Reshaping a minibinder against a YmaF family protein

The target was a YmaF family protein from Bacillota, possibly a single domain of it.

Target sequence: MEEIIMGKKYCEEKCQNPYYHVHSYAIYTQVDDCHRHIIRGVTSPAPDTPGHKHDFEGTTSCNEGHTHCYHGCTEKPKYMCNGHIHDFCGKTSCDEGHKHRYQGTTDRDRRSFCR

Starting minibinder, 68 residues: LSRAEAREMADAMFPDMPPADKDRIVDVVMRRFEAAGISPDADPSSYRVQRMATLIMSDERDAWLARQ

A model of the two together, with the target as the first chain:
Amino acid sequence: MEEIIMGKKYCEEKCQNPYYHVHSYAIYTQVDDCHRHIIRGVTSPAPDTPGHKHDFEGTTSCNEGHTHCYHGCTEKPKYMCNGHIHDFCGKTSCDEGHKHRYQGTTDRDRRSFCR
Amino acid sequence: LSRAEAREMADAMFPDMPPADKDRIVDVVMRRFEAAGISPDADPSSYRVQRMATLIMSDERDAWLARQ
């Protein structure tokens, strides 16, 4: 079961595997405290296996003199003719006495070669 | 979704793309939204508006990359 250190061998093989991919995203948060932010970033890489999900995290745009942190995990893939997307939602950290809800989807997958 | 909002999304999605190319992508977004009857006042944080804008921008980025 543990005859191998999966990360060592599979990291090199993952670098050669065209099915590892990421998704970019760039969405507005919902308005709270009379303003909103942009959430933008790139998800963690994952292989295109049935039901896979991606982690995401980051810091919002700076608006009204502050930012918020966010993190989460996407939903399962939604396939289309030219790739797939993932829905995601959540709430930011509480900063300056408020937080923002967000919901949206990633853009389509982009291959990741060992990054 | 206003043009300014769409441009801010494009700037966030494609920070390294030249401004003129982002303007062309935003033109496509605005034309597609108009054709679909979606108001310039539609809330950009709503799932439908965000998803539609994202997918249009993703397609236009792919076309732009193919021309490079």
């Amino acid at each position: 079961m543990e005859e191998i250190i999966m990360g060592k061998k599979y990291c090199e093989e993952k670098c050669q595997n065209p099915y590892y991919h990421v998704h970019s995203y760039a969405i507005y948060t919902q308005v709270d405290d009379c303003h909103r932010h942009i959430i933008r970033g790139v998800t963690s890489p994952a292989p295109d296996t049935p039901g896979h999900k991606h982690d995401f995290e980051g810091t919002t745009s700076c608006n009204e003199g502050h930012t918020h942190c966010y993190h989460g995990c996407t939903e399962k893939p939604k396939y289309m003719c030219n790739g797939h997307i993932h829905d995601f939602c959540g709430k930011t950290s509480c900063d300056e006495g408020h937080k923002h809800r967000y919901q949206g989807t990633t853009d389509r997958d982009r291959r990741s070669f060992c990054r | 979704l206003s043009r300014a909002e769409a441009r801010e999304m494009a700037d966030a999605m494609f920070p390294d793309m030249p401004p003129a190319d982002k303007d062309r992508i935003v033109d496509v977004v605005m034309r597609r939204f108009e054709a679909a009857g979606i108001s310039p006042d539609a809330d950009p944080s709503s799932y439908r508006v965000q998803r539609m804008a994202t997918l249009i921008m993703s397609d236009e980025r792919d076309a732009w990359l193919a021309r490079q």

The site on the target spanned strand residues, including Ile27, Tyr28, Arg40, Asp87 and Gln103 to Thr105, and loop residues such as Arg36, Met80, Asp107 and Arg108. The binder met it with its first helix, its third helix and a loop. All structures and effects on binding described here were computed, not measured. Each design was built from, and compared with, the current lead, initially the starting sequence.

The first design carried Glu5Ala in the binder's first helix, where the glutamate lay against target Tyr28 and formed a salt bridge with Arg36. Predicted binding was essentially unchanged, and the lead stayed. Alanine still touched Tyr28, while binder Asp43 paired with Arg36, perhaps making up for the lost bridge.

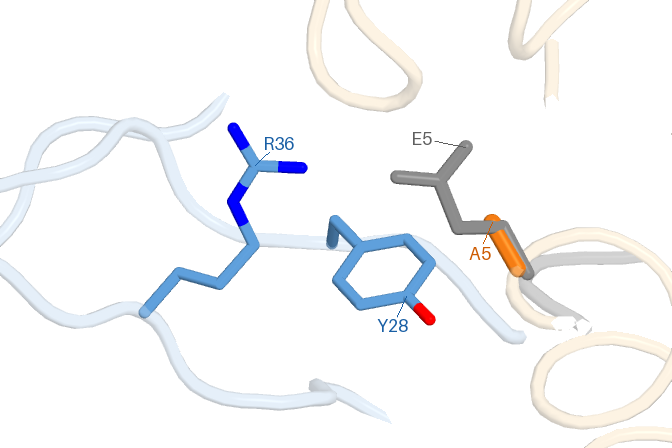
Glu5Ala beside Tyr28 and Arg36, with the old side chain gray, the new one orange and target residues blue. The close-ups each come from a single predicted structure, whose polar contacts are dashed; the discussion ignores those that don't recur across predictions.

Ala12Glu altered a small residue in the same helix that rested on target Arg40. The design was predicted to bind far worse, and the complex could not be modelled reliably. Although glutamate might have paired with arginine, there may have been no room for it.

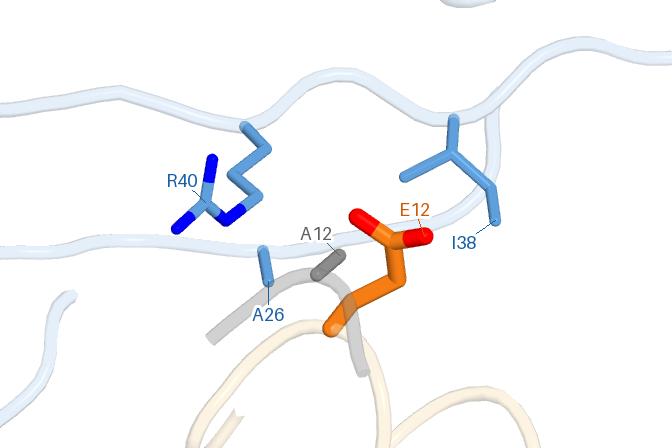
Ala12Glu with target Ala26, Ile38 and Arg40.

Glu5Tyr put an aromatic ring in place of the glutamate contacting target Tyr28 and Arg36. The modelled interface deteriorated. Tyrosine touched Tyr28 and hydrogen-bonded to both residues, and binder Asp43 again bridged to Arg36, so the contacts did not explain the loss.

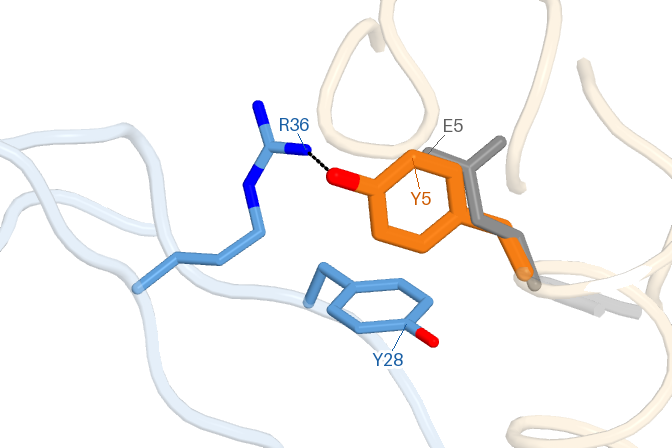
Glu5Tyr with target Tyr28 and Arg36.

In the binder's third helix, Gln50Met replaced a residue that sat against target Ile27 and Gly104 and hydrogen-bonded to the backbone of Thr105. Binding was predicted to be much weaker. Methionine kept only the Ile27 contact. Lacking an amide, it probably left the target's backbone without a needed polar partner.

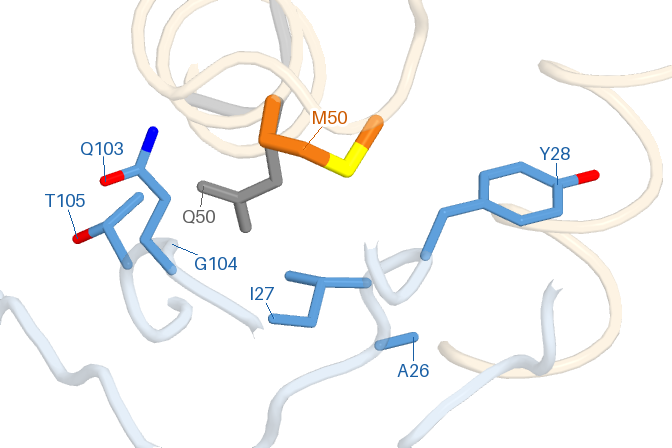
Gln50Met with target Ala26 to Tyr28 and Gln103 to Thr105.

Arg51Leu removed the charge from a neighboring binder residue that leaned on target Thr105. The modelled interface was about as good as before, so the lead was retained. Leucine also leaned on Thr105, suggesting that a nonpolar contact sufficed here, while binder Gln50 moved its hydrogen bond to the backbone of Gln103.

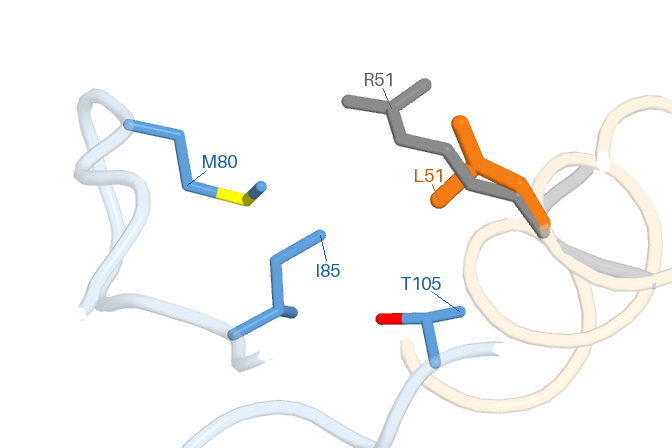
Arg51Leu with target Met80, Ile85 and Thr105.

The next design combined Glu5Arg and Asp59Glu, whose original residues formed salt bridges with target Arg36 and Arg108, respectively. It was predicted to bind far more weakly. Binder Arg5 still touched Tyr28 but brought positive charge close to Arg36, Glu59 found no stable partner, and Gln50 lost its bond to Thr105. Repulsion and the missing Arg108 bridge were both plausible causes, but could not be separated.

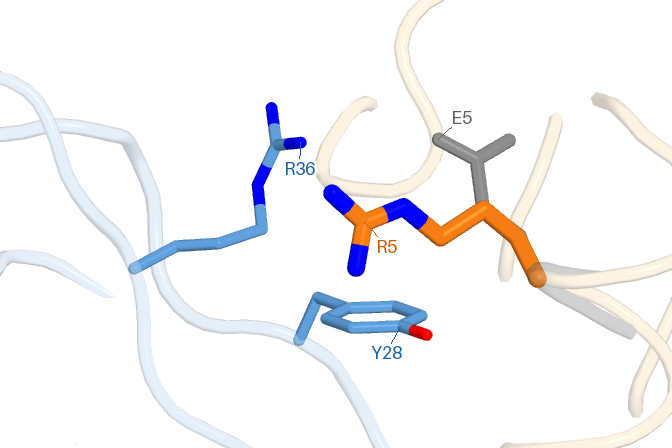
Glu5Arg with target Tyr28 and Arg36.

Tyr47Lys was paired with Gln50Met. Binder Tyr47 had hydrogen-bonded to target Asp87 and lain across Asp87, Gln103 and Gly104, near where Gln50 met Ile27, Gly104 and the Thr105 backbone. The modelled interface deteriorated sharply. Lysine formed a salt bridge with Asp87, but methionine again made no hydrogen bond. Since Gln50Met alone had been very costly, the result said little about lysine.

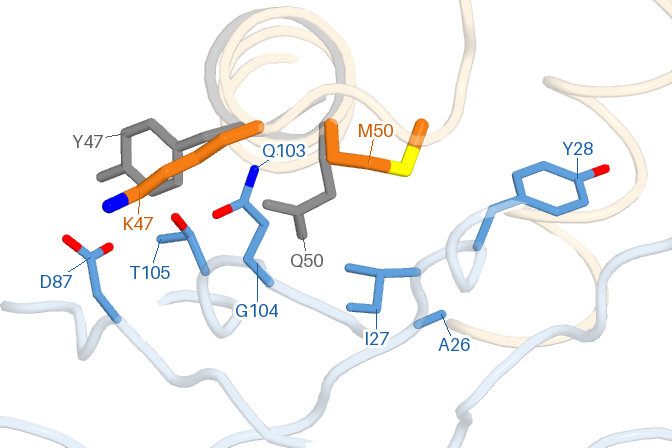
Tyr47Lys and Gln50Met with target Ala26 to Tyr28, Asp87 and Gln103 to Thr105.

Gln50Glu and Leu55Gln together changed the binder's link to the Thr105 backbone and a leucine resting on target Met80. This design was predicted to bind much worse, with no dependable binding arrangement. Glutamate cannot ordinarily donate a hydrogen bond, and glutamine is a polar substitute at a greasy contact, so either could have contributed.

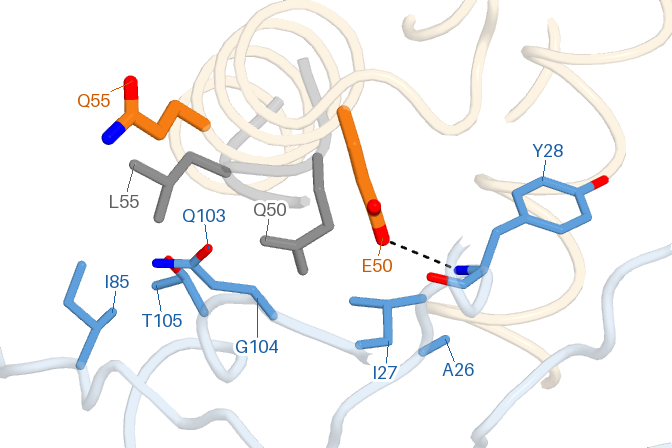
Gln50Glu and Leu55Gln with target Ala26 to Tyr28, Ile85 and Gln103 to Thr105.

Leu55Phe enlarged the binder residue against target Met80, while Asp62Glu lengthened one that bridged to Arg108. The pair was predicted to bind more weakly. Phenylalanine reached both Met80 and Ile85, but Glu62 made no lasting contact, and binder Arg61 lost its bridge to Asp107. The lost charge pairs may have outweighed the added packing, though neither replacement was tested alone.

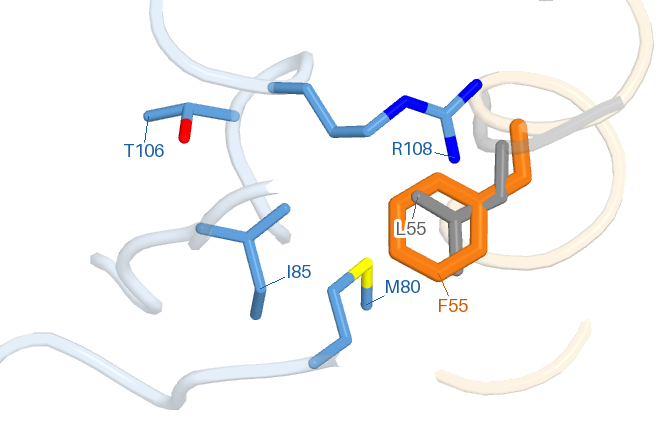
Leu55Phe with target Met80, Ile85, Thr106 and Arg108.

Gln50Phe exchanged the glutamine touching target Ile27, Gly104 and the Thr105 backbone for an aromatic ring. Predicted binding was far worse, and the binder's placement became uncertain. Like methionine, phenylalanine could not supply the amide's hydrogen bond, and its bulk may have added a clash.

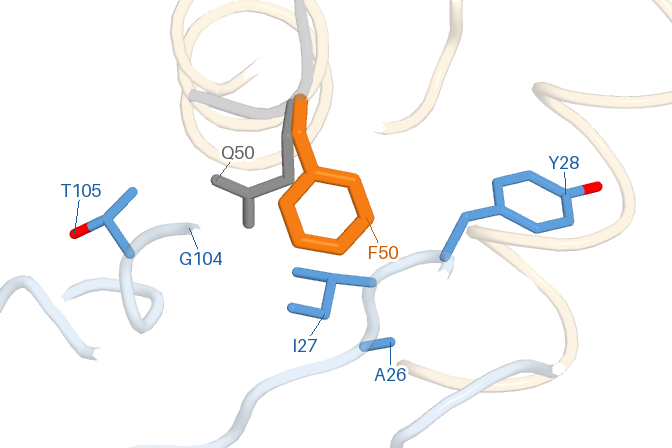
Gln50Phe, laid onto the earlier design's pose, with target Ala26 to Tyr28, Gly104 and Thr105.

In the binder's loop, Pro44Arg replaced a proline nestled against target Tyr28. The design was predicted to bind much more weakly and yielded no trustworthy complex. Losing proline's rigidity may have loosened the loop, or the new charge may have been repelled by nearby target Arg36.

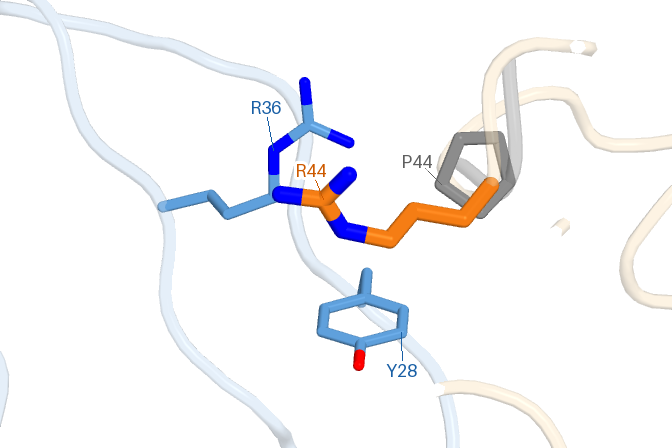
Pro44Arg with target Tyr28 and Arg36.

Glu8Gln neutralized a first-helix residue that hydrogen-bonded to target Tyr28 and touched both Tyr28 and Ile38. Predicted binding hardly moved, and the lead stood. Glutamine lost Ile38 but preserved the interactions with Tyr28, which apparently required no charge. Binder Asp43 took over from Glu5 as the partner of Arg36.

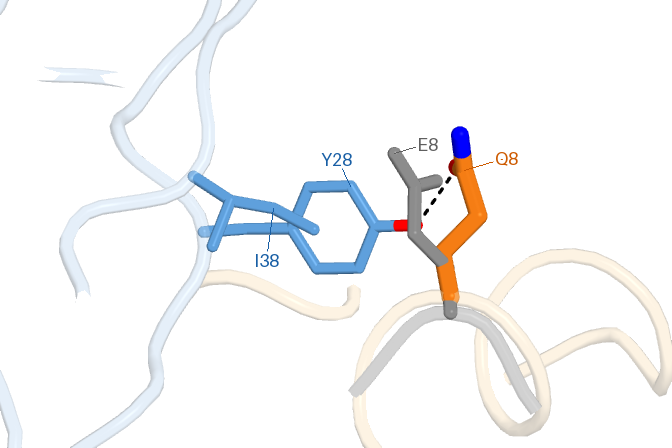
Glu8Gln with target Tyr28 and Ile38.

Tyr47Leu replaced the binder ring that covered target Asp87, Gln103 and Gly104 and hydrogen-bonded to Asp87. This design was predicted to bind better and became the current lead. Leucine touched the same residues without the hydrogen bond. Binder Arg51 now formed a salt bridge with Asp87, and Gln50 bonded to the backbones of Tyr28 and Gln103 instead of Thr105. The smaller side chain may have let its neighbors settle more favorably.

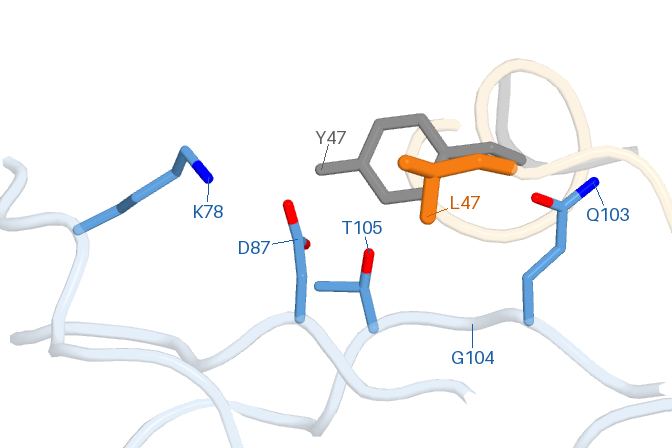
Tyr47Leu with target Lys78, Asp87 and Gln103 to Thr105.

Ala12Gly was made on this new lead, where the alanine contacted target Ile38 and Arg40 and its backbone hydrogen-bonded to Arg40. The modelled interface held roughly level, and the replacement was not kept. Glycine only grazed Tyr25, Ala26 and Arg40. Together with the glutamate result, this suggested that smallness mattered more here than alanine's particular contacts.

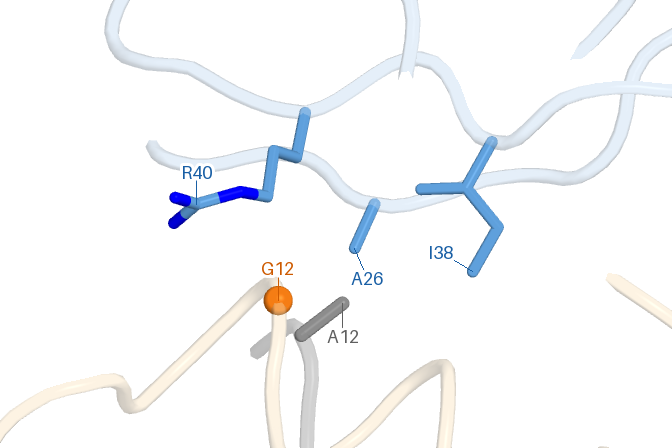
Ala12Gly with target Ala26, Ile38 and Arg40.

Gln50Asn shortened the binder side chain that, in the current lead, touched target Ile27 and bonded to the Tyr28 and Gln103 backbones. The design was predicted to bind more tightly and took over as lead, with Leu47 retained. Asparagine lay against Ile27 and Gly104 and hydrogen-bonded to the Thr105 backbone. Unlike the other replacements here, it preserved the amide, and its shorter reach probably fitted the space better.

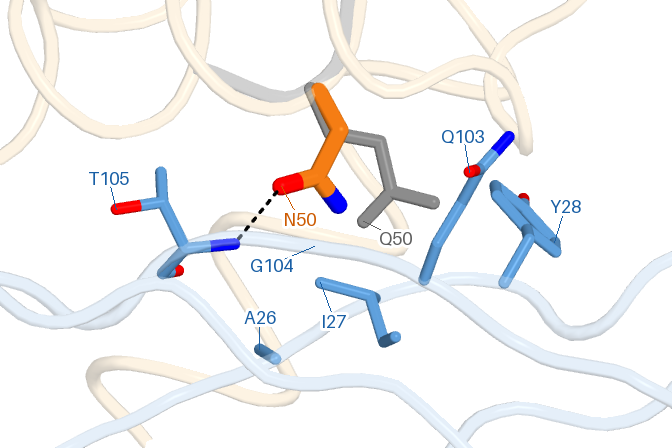
Gln50Asn with target Ala26 to Tyr28 and Gln103 to Thr105.

Leu55Met placed a more flexible nonpolar side chain where the binder's leucine met target Met80. Binding was predicted to be about the same, leaving the lead in place. Methionine touched Ile85 as well as Met80, but the extra contact brought no evident benefit.

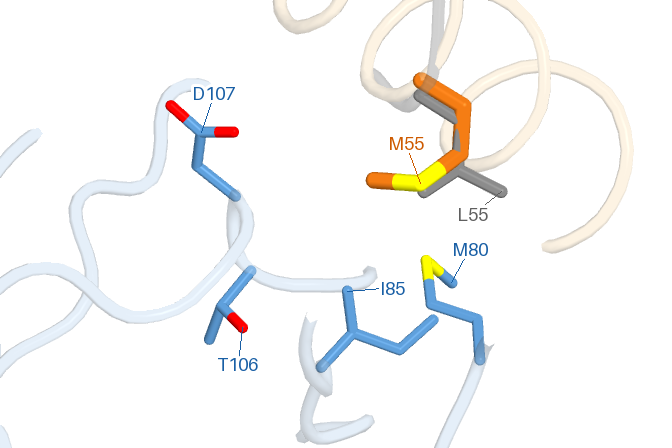
Leu55Met with target Met80, Ile85, Thr106 and Asp107.

Ser46Ala and Ser58Ala replaced a binder loop serine that brushed target Gln103 and a third-helix serine in faint contact with Asp107 and Arg108. The modelled interface improved, and both were carried forward. Ala46 remained marginal, while the backbone of Ala58 hydrogen-bonded to Arg108. That bond, or alanine's preference for helices, may have helped, but neither replacement could be credited alone.

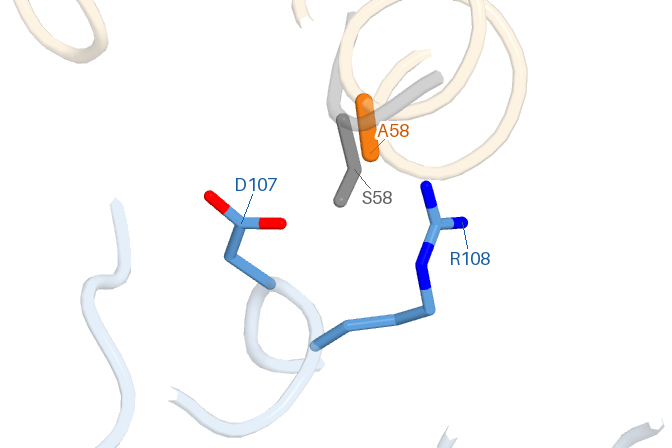
Ser58Ala with target Asp107 and Arg108.

The best design overall thus carried Ser46Ala, Tyr47Leu, Gln50Asn and Ser58Ala. It was predicted to bind far better than the starting minibinder, with a confidently modelled interface.

Final sequence: LSRAEAREMADAMFPDMPPADKDRIVDVVMRRFEAAGISPDADPSALRVNRMATLIMADERDAWLARQ

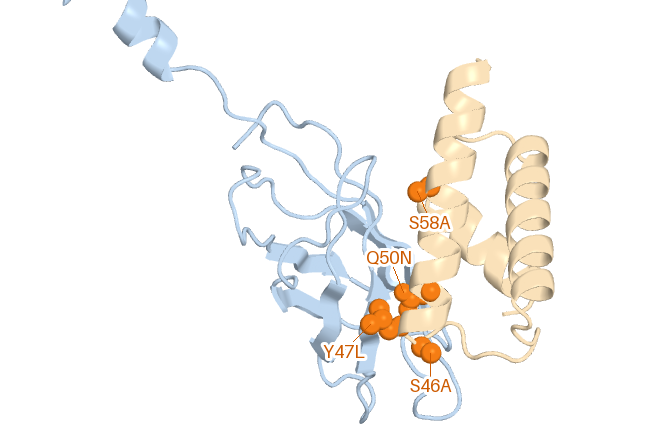
The final complex, with the target pale blue, the binder pale orange and side chains that differ from the start as orange spheres.

Against this target, the predictions favored a neutral amide at binder position 50, preferably asparagine, able to hydrogen-bond to the target backbone around Gln103 and Thr105. Nonpolar methionine and phenylalanine were heavily penalized there. At position 47, leucine was preferred to tyrosine, with binder Arg51 then pairing with target Asp87. Leucine or methionine suited position 55, beside target Met80 and Ile85, and alanines at 46 and 58 were favored as a pair.

Elsewhere, the predictions favored keeping position 12 small beside target Arg40, retaining binder Pro44 against Tyr28, and having glutamate or glutamine at position 8 to bond with that tyrosine. Position 5 accepted glutamate or alanine but fared worse with tyrosine. With less certainty, they also argued against positive charge near target Arg36 and against lengthening binder Asp59 or Asp62, whose short acidic side chains held salt bridges with Arg108.